Interviewer: The target is thioredoxin domain-containing protein 17 from Hymenoptera, and the binder is a nanobody.

Target sequence: MVRCLRLQGYENFLKYVDDLETAESVYILYTGTKLPDTGKSWCPDCVEADPFIEQGFEAAPEETQLIIVEVGDRSFWKDRNCPFRTNPITRLKVLPTLIKWNTEKRLEGDQLLKPELIDMLITEDD

Starting nanobody: DVQLVESGGGLVQPGGSLRLSCAASESISSVKMLAWYRQGPGEQRELVAVIMPGDFTAYADSVKGRFTISRDNAKNMVYLLMSNLRPEDTAVYYCNRFYSTPWGQGTQVTVSS

The predicted pose of the binder on its target:
């Protein structure tokens, strides 16, 4: 069972990673914010990917950390000046996006529907 | 709080090079992430380069391949080496932690023929 944390928005993401210890494997999933009325993300691709991501991290080492960042509402995300899109670390083009923190490795969009790609991201050495 | 003071800006011709320096008031050896930002005329401040633990770096697409961020923990310095400068690189450049306030005064870089 990996350590899982959910963060809301860009400022909380920045604050958290600014002090983040890098001794352990850390993965960050960027996803659409859950709607209060439904409890589901406004992002249908994110909802579709969720079970594959959950299954992939079930097999990860217990020291593995998964941070889920809800990027904000749909209008915030679709603004081309959205800070998640312009930040050189995140440089998001699509949701969902899963990155291995402090590396160049990431999976985007429908790559997250492929269990073999998720498994490779988690088990591949740097 | 660590105070960061930028210097090294100036007027340079297109295609030129410039190295910006950022002096910290205290040791930065425990600071995980350090960054350079810039703010052009009438624009919002943007993050252009980050250096992370293990000397992993990330760059905005607009500067990748032309700018290099580095740090020297022994001297409490952060640097930004800028090469092949373009007029659109004209901005006030700021050094800061990845998430921190307040901002320093910055250092002006002007690229003009």
């Amino acid at each position: 069972m990996v350590r899982c944390l959910r963060l809301q928005g860009y400022e909380n993401f920045l604050k958290y990673v600014d002090d983040l210890e890098t001794a352990e494997s850390v993965y960050i999933l960027y996803t659409g914010t859950k709607l209060p009325d439904t409890g589901k993300s406004w992002c249908p691709d994110c909802v579709e990917a969720d079970p594959f991501i959950e299954q992939g991290f079930e097999a990860a080492p217990e020291e593995t950390q998964l941070i889920i960042v809800e990027v904000g509402d749909r209008s915030f995300w679709k603004d081309r000046n959205c800070p998640f899109r312009t930040n050189p670390i995140t440089r998001l083009k699509v949701l969902p996006t899963l990155i291995k923190w402090n590396t160049e490795k990431r999976l985007e969009g429908d790559q997250l529907l492929k269990p073999e790609l998720i498994d490779m991201l988690i088990t591949e050495d740097d | 709080d660590v105070q960061l003071v930028e210097s090294g800006g100036g007027l340079v011709q297109p295609g030129g090079s410039l190295r910006l320096s950022c002096a910290a008031s205290e040791s930065i050896s425990s600071v995980k992430m350090l960054a350079w930002y810039r703010q052009g005329p009438g624009e919002q401040r943007e993050l252009v380069a980050v250096i992370m633990p293990g000397d992993f770096t990330a760059y905005a697409d607009s500067v990748k391949g032309r700018f290099t961020i580095s740090r020297d923990n022994a001297k409490n310095m952060v640097y930004l080496l800028m090469s092949n400068l373009r007029p659109e690189d004209t901005a006030v450049y700021y050094c800061n932690r990845f998430y921190s306030t307040p901002w320093g005064q910055g250092t002006q870089v002007t690229v003009s023929s």

Where do they meet?

Designer: The site spans a target helix carrying Leu14, Asp18 and Asp19, the loop after it with Glu21, and loops around Ile89 and Asn102. The nanobody's binding loops divide it up: CDR1 lies near Glu21, CDR2 covers the Ile89 and Asn102 loops, and CDR3 faces the helix. Numbering is sequential along each chain and follows no antibody scheme. All structures and binding effects here are computed, not measured.

Interviewer: Each round alters the incumbent, the best design so far. What do the nanobody changes Tyr59→Val/Phe98→Leu do?

Designer: Computed binding goes up, and both are carried forward. Leu98 in CDR3 keeps phenylalanine's hydrophobic contacts with the target's Leu14 and Ile89, but loses Val17 and a backbone hydrogen bond to Asp18. Tyr59 only grazes the target's Pro88 and Arg91, whereas Val59 makes a backbone hydrogen bond to Arg91. Elsewhere, the binder's Met33 reaches Asp18 and its Lys32 loses a salt bridge to Glu21. Neither change can be credited alone.

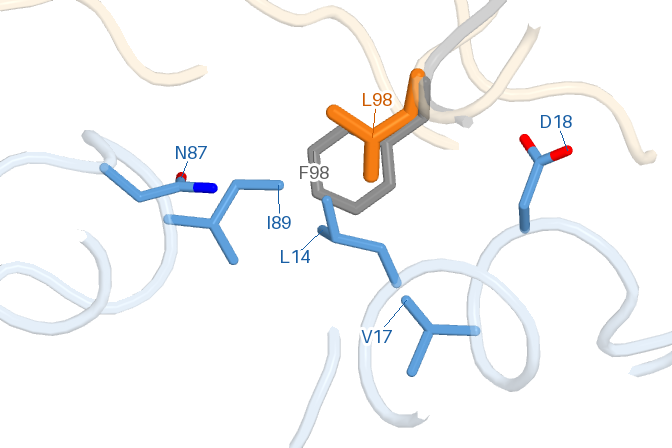
Phe98→Leu, with the old side chain gray, the new one orange, and target residues including Leu14, Asp18 and Ile89 blue. Dashes in these pictures mark polar contacts in a single prediction; some don't hold up in repeat predictions, and the text doesn't count them.

Interviewer: What about Phe56→Ile/Arg97→Leu/Tyr99→Asn?

Designer: Computed binding goes down sharply, so the incumbent stays. There, Phe56 lies along the target's Asn102, Thr103 and Glu104, Arg97 forms salt bridges with Asp18 and Asp19, and Tyr99 covers the helix. The variant has no reliably predicted placement. Removing two aromatic rings and a complementary charge plausibly costs too much, though the effects cannot be separated.

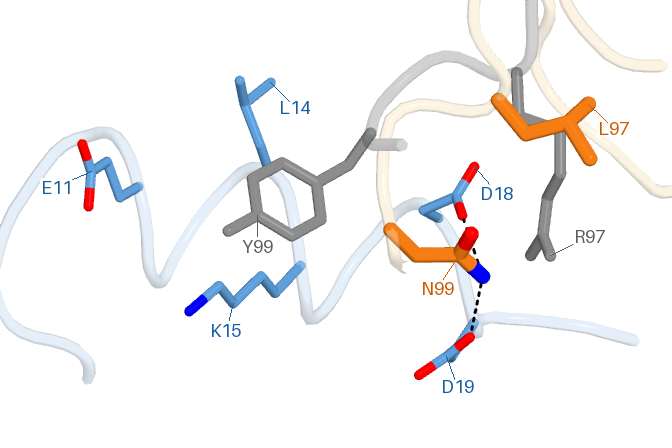
Tyr99→Asn and Arg97→Leu beside the target's Glu11, Leu14, Lys15, Asp18 and Asp19.

Interviewer: How does Ala58→Leu fare?

Designer: It is computed to be strongly favorable and joins the incumbent. Alanine at this CDR2 position touches only the target's Pro88, while leucine also reaches Ile89, probably burying more of that nonpolar patch. The binder's Lys32 also regains its salt bridge with Glu21 and meets Asp19.

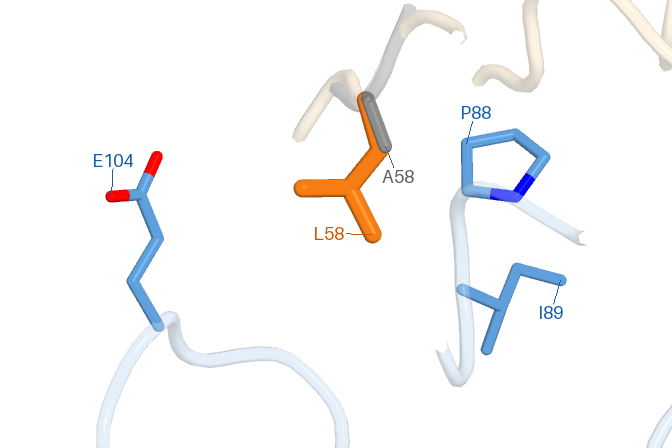
Ala58→Leu with the target's Pro88, Ile89 and Glu104.

Interviewer: And Leu98→Tyr?

Designer: By the model, that design is far less likely to bind, and it is dropped. In the incumbent, Leu98 nestles against the target's Leu14, Asp18 and Ile89, its backbone again hydrogen-bonded to Asp18. Tyrosine yields no trustworthy arrangement to inspect. Since phenylalanine fits here in the starting design, the added hydroxyl may be the trouble, being costly to bury among nonpolar side chains.

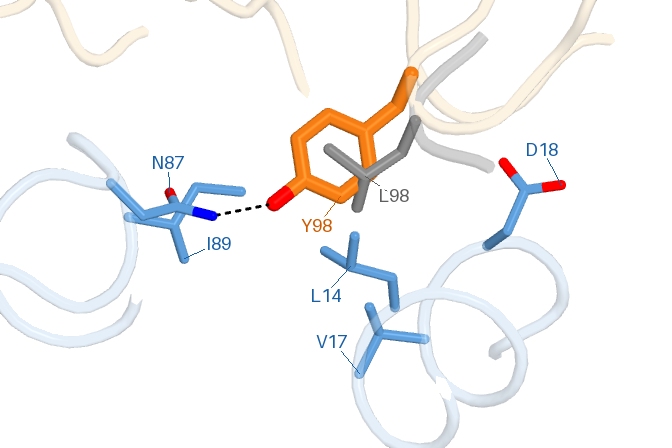
Leu98→Tyr among the target's Leu14, Val17, Asp18, Asn87 and Ile89.

Interviewer: What happens with Lys32→Ser in CDR1?

Designer: It is computed to be strongly unfavorable, and lysine stays. Lys32 rests against the target's Asp19 and pairs its positive charge with Glu21. The model cannot place the serine variant with confidence, but a short, neutral side chain presumably offers this acidic stretch neither reach nor charge.

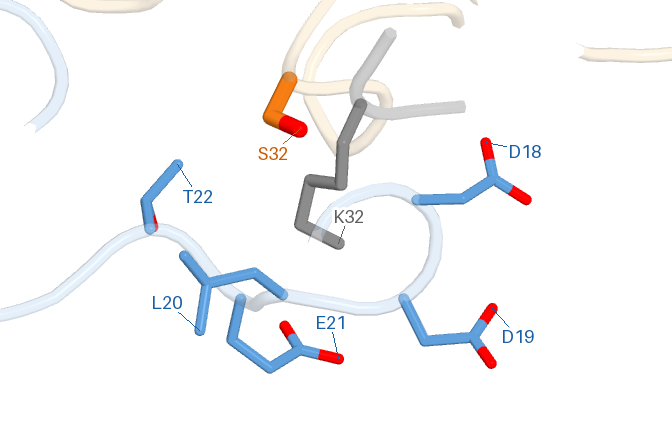
Lys32→Ser beside the target stretch from Asp18 to Thr22.

Interviewer: And at its neighbor, Met33→Ile?

Designer: Computed binding goes up, making this the new incumbent. Methionine presses against the target's Asp18 and Trp101, whereas isoleucine only brushes those and Val17. Meanwhile, the binder's Met52 recovers a contact with the target's Ile89. The compact, branched side chain may help its neighbors settle, since its own contacts do not explain the gain.

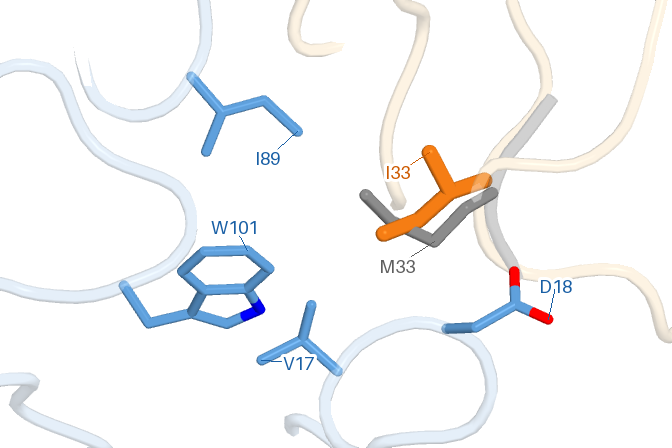
Met33→Ile with the target's Val17, Asp18, Ile89 and Trp101.

Interviewer: What does Tyr99→Thr do in CDR3?

Designer: The change is computed to be unfavorable and is left behind. Tyrosine spreads across the target's Glu11, Leu14, Lys15 and Asp18, hydrogen-bonding to Glu11. Threonine adds hydrogen bonds to Asp18 but loses Glu11. The binder also loses Met52's contact with Ile89 and Leu98's backbone bond to Asp18, so the new bonds apparently fail to compensate.

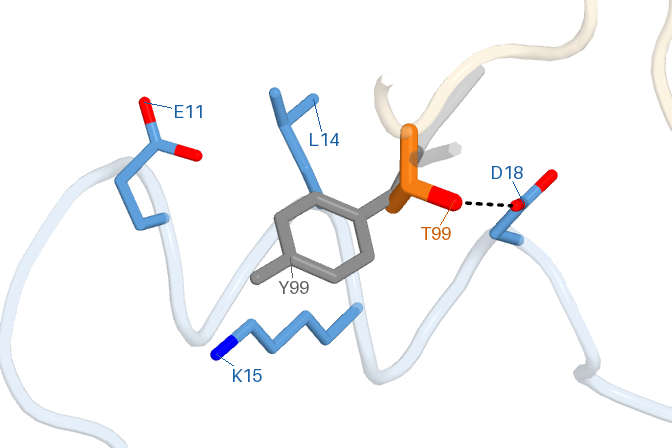
Tyr99→Thr against the target's Glu11, Leu14, Lys15 and Asp18.

Interviewer: Further along that loop, how about Thr101→Glu?

Designer: Computed binding goes down, and threonine remains. Neither side chain touches the target consistently, so contacts give no explanation. An extra negative charge might be unwelcome near an acidic site, but that is conjecture.

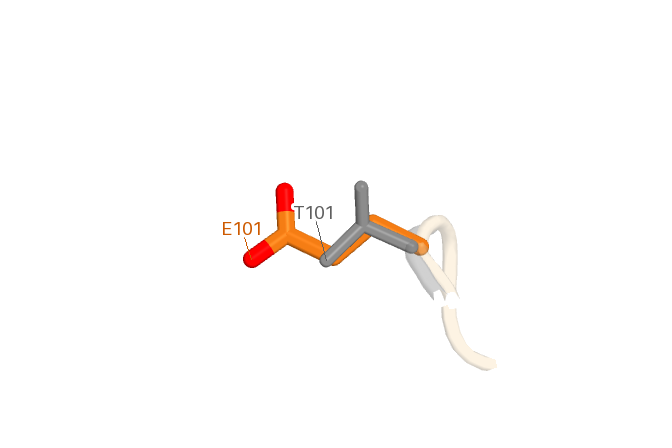
Thr101→Glu, with no target residue close enough to draw.

Interviewer: What comes of Pro53→Gln/Tyr99→Arg?

Designer: The model makes this pair less likely to bind, so the incumbent holds. Gln53 keeps proline's backbone hydrogen bond to the target's Asn102. Arg99 still lies against Leu14, Lys15 and Asp18 on the helix but, like threonine, loses Glu11. That loss is the likelier cause, although this round does not isolate it.

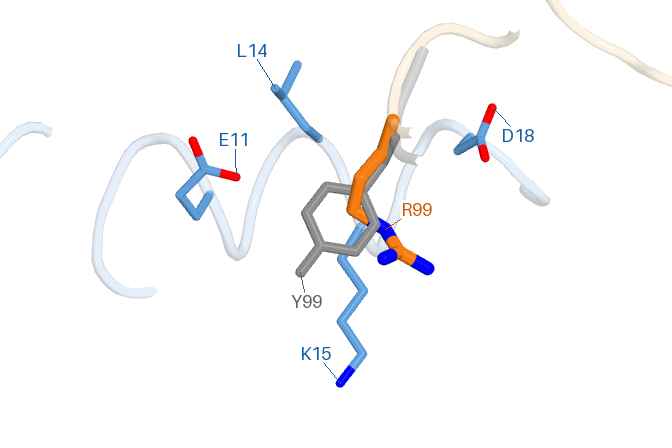
Tyr99→Arg with the target's Glu11, Leu14, Lys15 and Asp18.

Interviewer: And Ser30→Gly?

Designer: Computed binding is essentially unchanged, and serine is retained. This CDR1 position has no lasting contact with the target in either form, which fits the indifference.

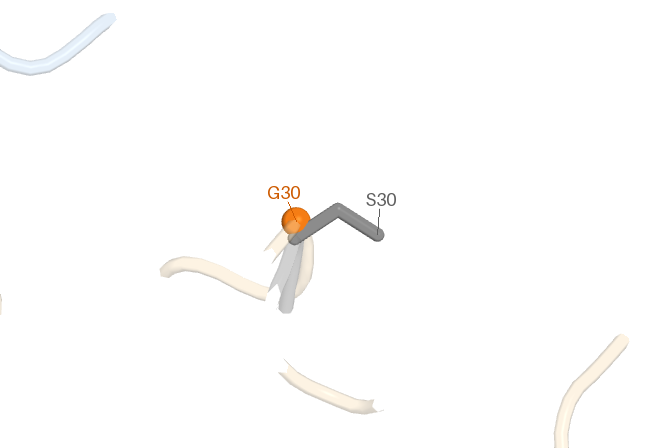
Ser30→Gly, with no target residue within drawing range.

Interviewer: How does Val31→Ile/Gly54→Lys/Val59→Tyr turn out?

Designer: The design is more likely to bind, by the model, and all three enter the incumbent. Val59 by now only skims the target's Pro88, while the restored Tyr59 makes a backbone hydrogen bond to Arg91. Binder positions 31 and 54 have no stable target contacts before or after. Lysine's charge might suit the acidic surface from a distance, but the gain belongs to the set.

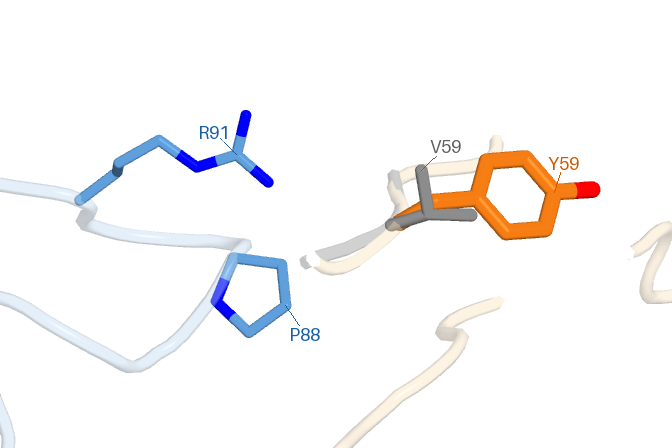
Val59→Tyr near the target's Pro88 and Arg91.

Interviewer: What about Pro53→Tyr in CDR2?

Designer: Computed binding stays about level, so proline remains. Tyrosine preserves the contact and backbone bond with the target's Asn102, touches Leu20, Thr22 and Ala23, and hydrogen-bonds to Leu20's backbone. The binder's Lys54 gains a salt bridge to Glu24, but Lys32 loses its bridge to Glu21. These may cancel, so a broader footprint need not raise predicted affinity.

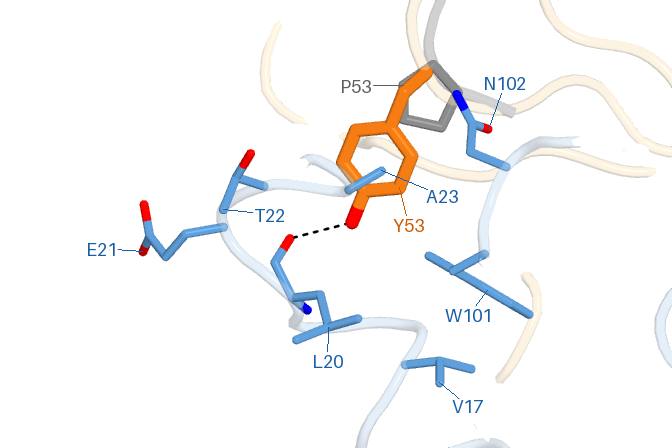
Pro53→Tyr with target residues including Leu20, Glu21, Thr22, Ala23 and Asn102.

Interviewer: And Ser100→Gly/Thr101→Glu?

Designer: Together they are computed to be roughly neutral, and neither is kept. Both positions lack persistent target contacts, before and after. Thr101→Glu alone is unfavorable in the earlier incumbent, so the glycine or the intervening changes may offset it; the contacts cannot say.

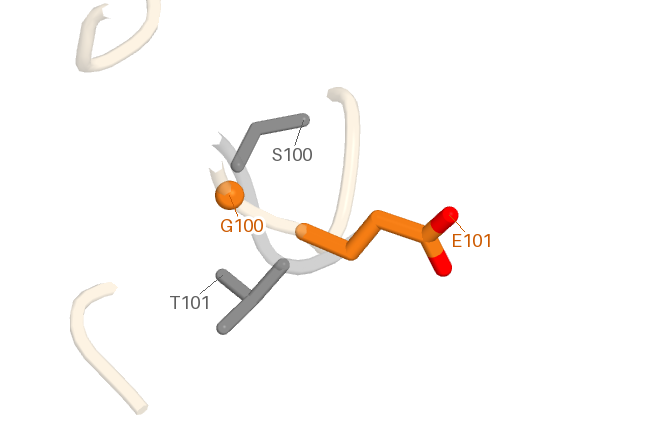
Ser100→Gly/Thr101→Glu, with no target residue near enough to show.

Interviewer: What does Tyr59→Gly do?

Designer: Computed binding hardly moves, and tyrosine stays. Glycine makes the same backbone hydrogen bond to the target's Arg91, and the binder's Asp61 gains contact with that arginine. A backbone bond needs no side chain, which suggests the ring contributes little here.

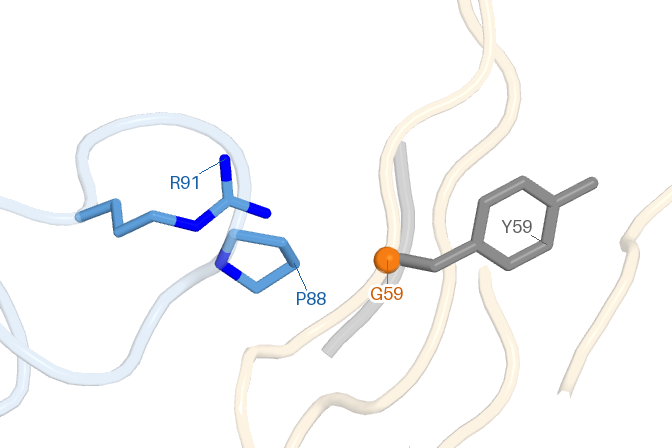
Tyr59→Gly beside the target's Pro88 and Arg91.

Interviewer: How about Phe56→Arg/Leu58→Val/Ser100→Gly?

Designer: By the model it is about as likely to bind, so the incumbent stands. Arg56 retains contact with the target's Asn102 and Thr103, adding a hydrogen bond to Asn102's backbone and a salt bridge with Glu104. The shorter Val58 keeps Pro88 but loses Ile89, and position 100 still has no regular partner. Polar gains may balance the lost hydrophobic contact.

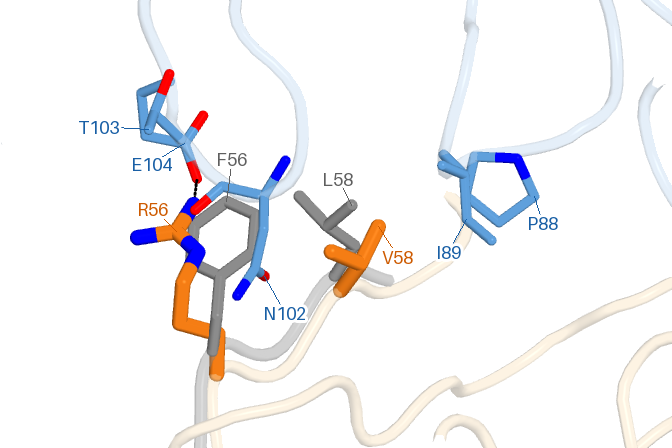
Phe56→Arg and Leu58→Val with the target's Pro88, Ile89, Asn102, Thr103 and Glu104.

Interviewer: What is the effect of Tyr99→Gln?

Designer: Computed binding goes down, and the change is discarded. Glutamine touches only the target's Asp18, giving up Leu14, Lys15 and the hydrogen bond to Glu11, while the binder's Leu98 loses its packing against Asp18. A flexible amide seems a poor substitute for a broad ring on this helix.

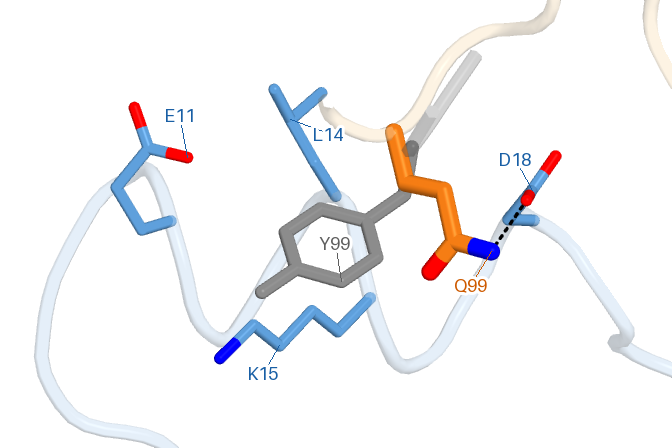
Tyr99→Gln near the target's Glu11, Leu14, Lys15 and Asp18.

Interviewer: And Phe56→Tyr?

Designer: It is computed to be about neutral, leaving phenylalanine in place. Tyrosine covers the same target residues, Asn102 through Glu104, and adds hydrogen bonds to the backbone of Thr103 and Glu104. These may simply replace bonds to water, for little net benefit.

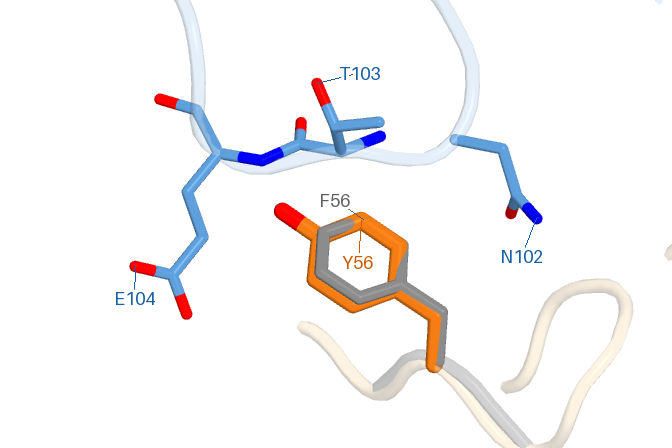
Phe56→Tyr along the target's Asn102, Thr103 and Glu104.

Interviewer: Which design is best overall?

Designer: The one carrying Val31→Ile/Met33→Ile/Gly54→Lys/Ala58→Leu/Phe98→Leu, with position 59 back at tyrosine. By the model it is far more likely to bind than the start, and its interface is predicted with confidence.

Final nanobody: DVQLVESGGGLVQPGGSLRLSCAASESISSIKILAWYRQGPGEQRELVAVIMPKDFTLYADSVKGRFTISRDNAKNMVYLLMSNLRPEDTAVYYCNRLYSTPWGQGTQVTVSS

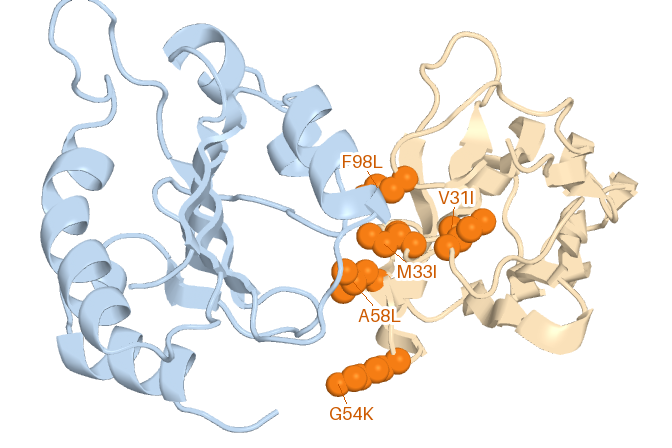
The whole final complex, with the target pale blue, the binder pale orange, and side chains that differ from the start as orange spheres.

Interviewer: So what does this target want from a binder?

Designer: The predictions favor nonpolar side chains around the target's Leu14, Pro88 and Ile89, with positive charges facing its acidic stretch. Leucine at binder position 58 gives the clearest single gain, on a patch shared with the binder's Leu47 and Val50. Position 98 accommodates leucine or phenylalanine, and 33 prefers isoleucine to methionine. Lys32 pairs with the target's Glu21, and Arg97 with Asp18, though Arg97 is never changed alone. Position 99 favors tyrosine, which spans the helix and reaches Glu11.

Position 56 takes either phenylalanine or tyrosine against the target's Asn102 loop, while 53 and 59 bond through their backbones and tolerate quite different side chains. The predictions argue against tyrosine at 98, serine at 32, and threonine, glutamine or probably arginine at 99, while glutamate at binder position 101 shows no benefit. They reward fuller hydrophobic coverage of the target's Pro88 and Ile89 more clearly than extra hydrogen bonds.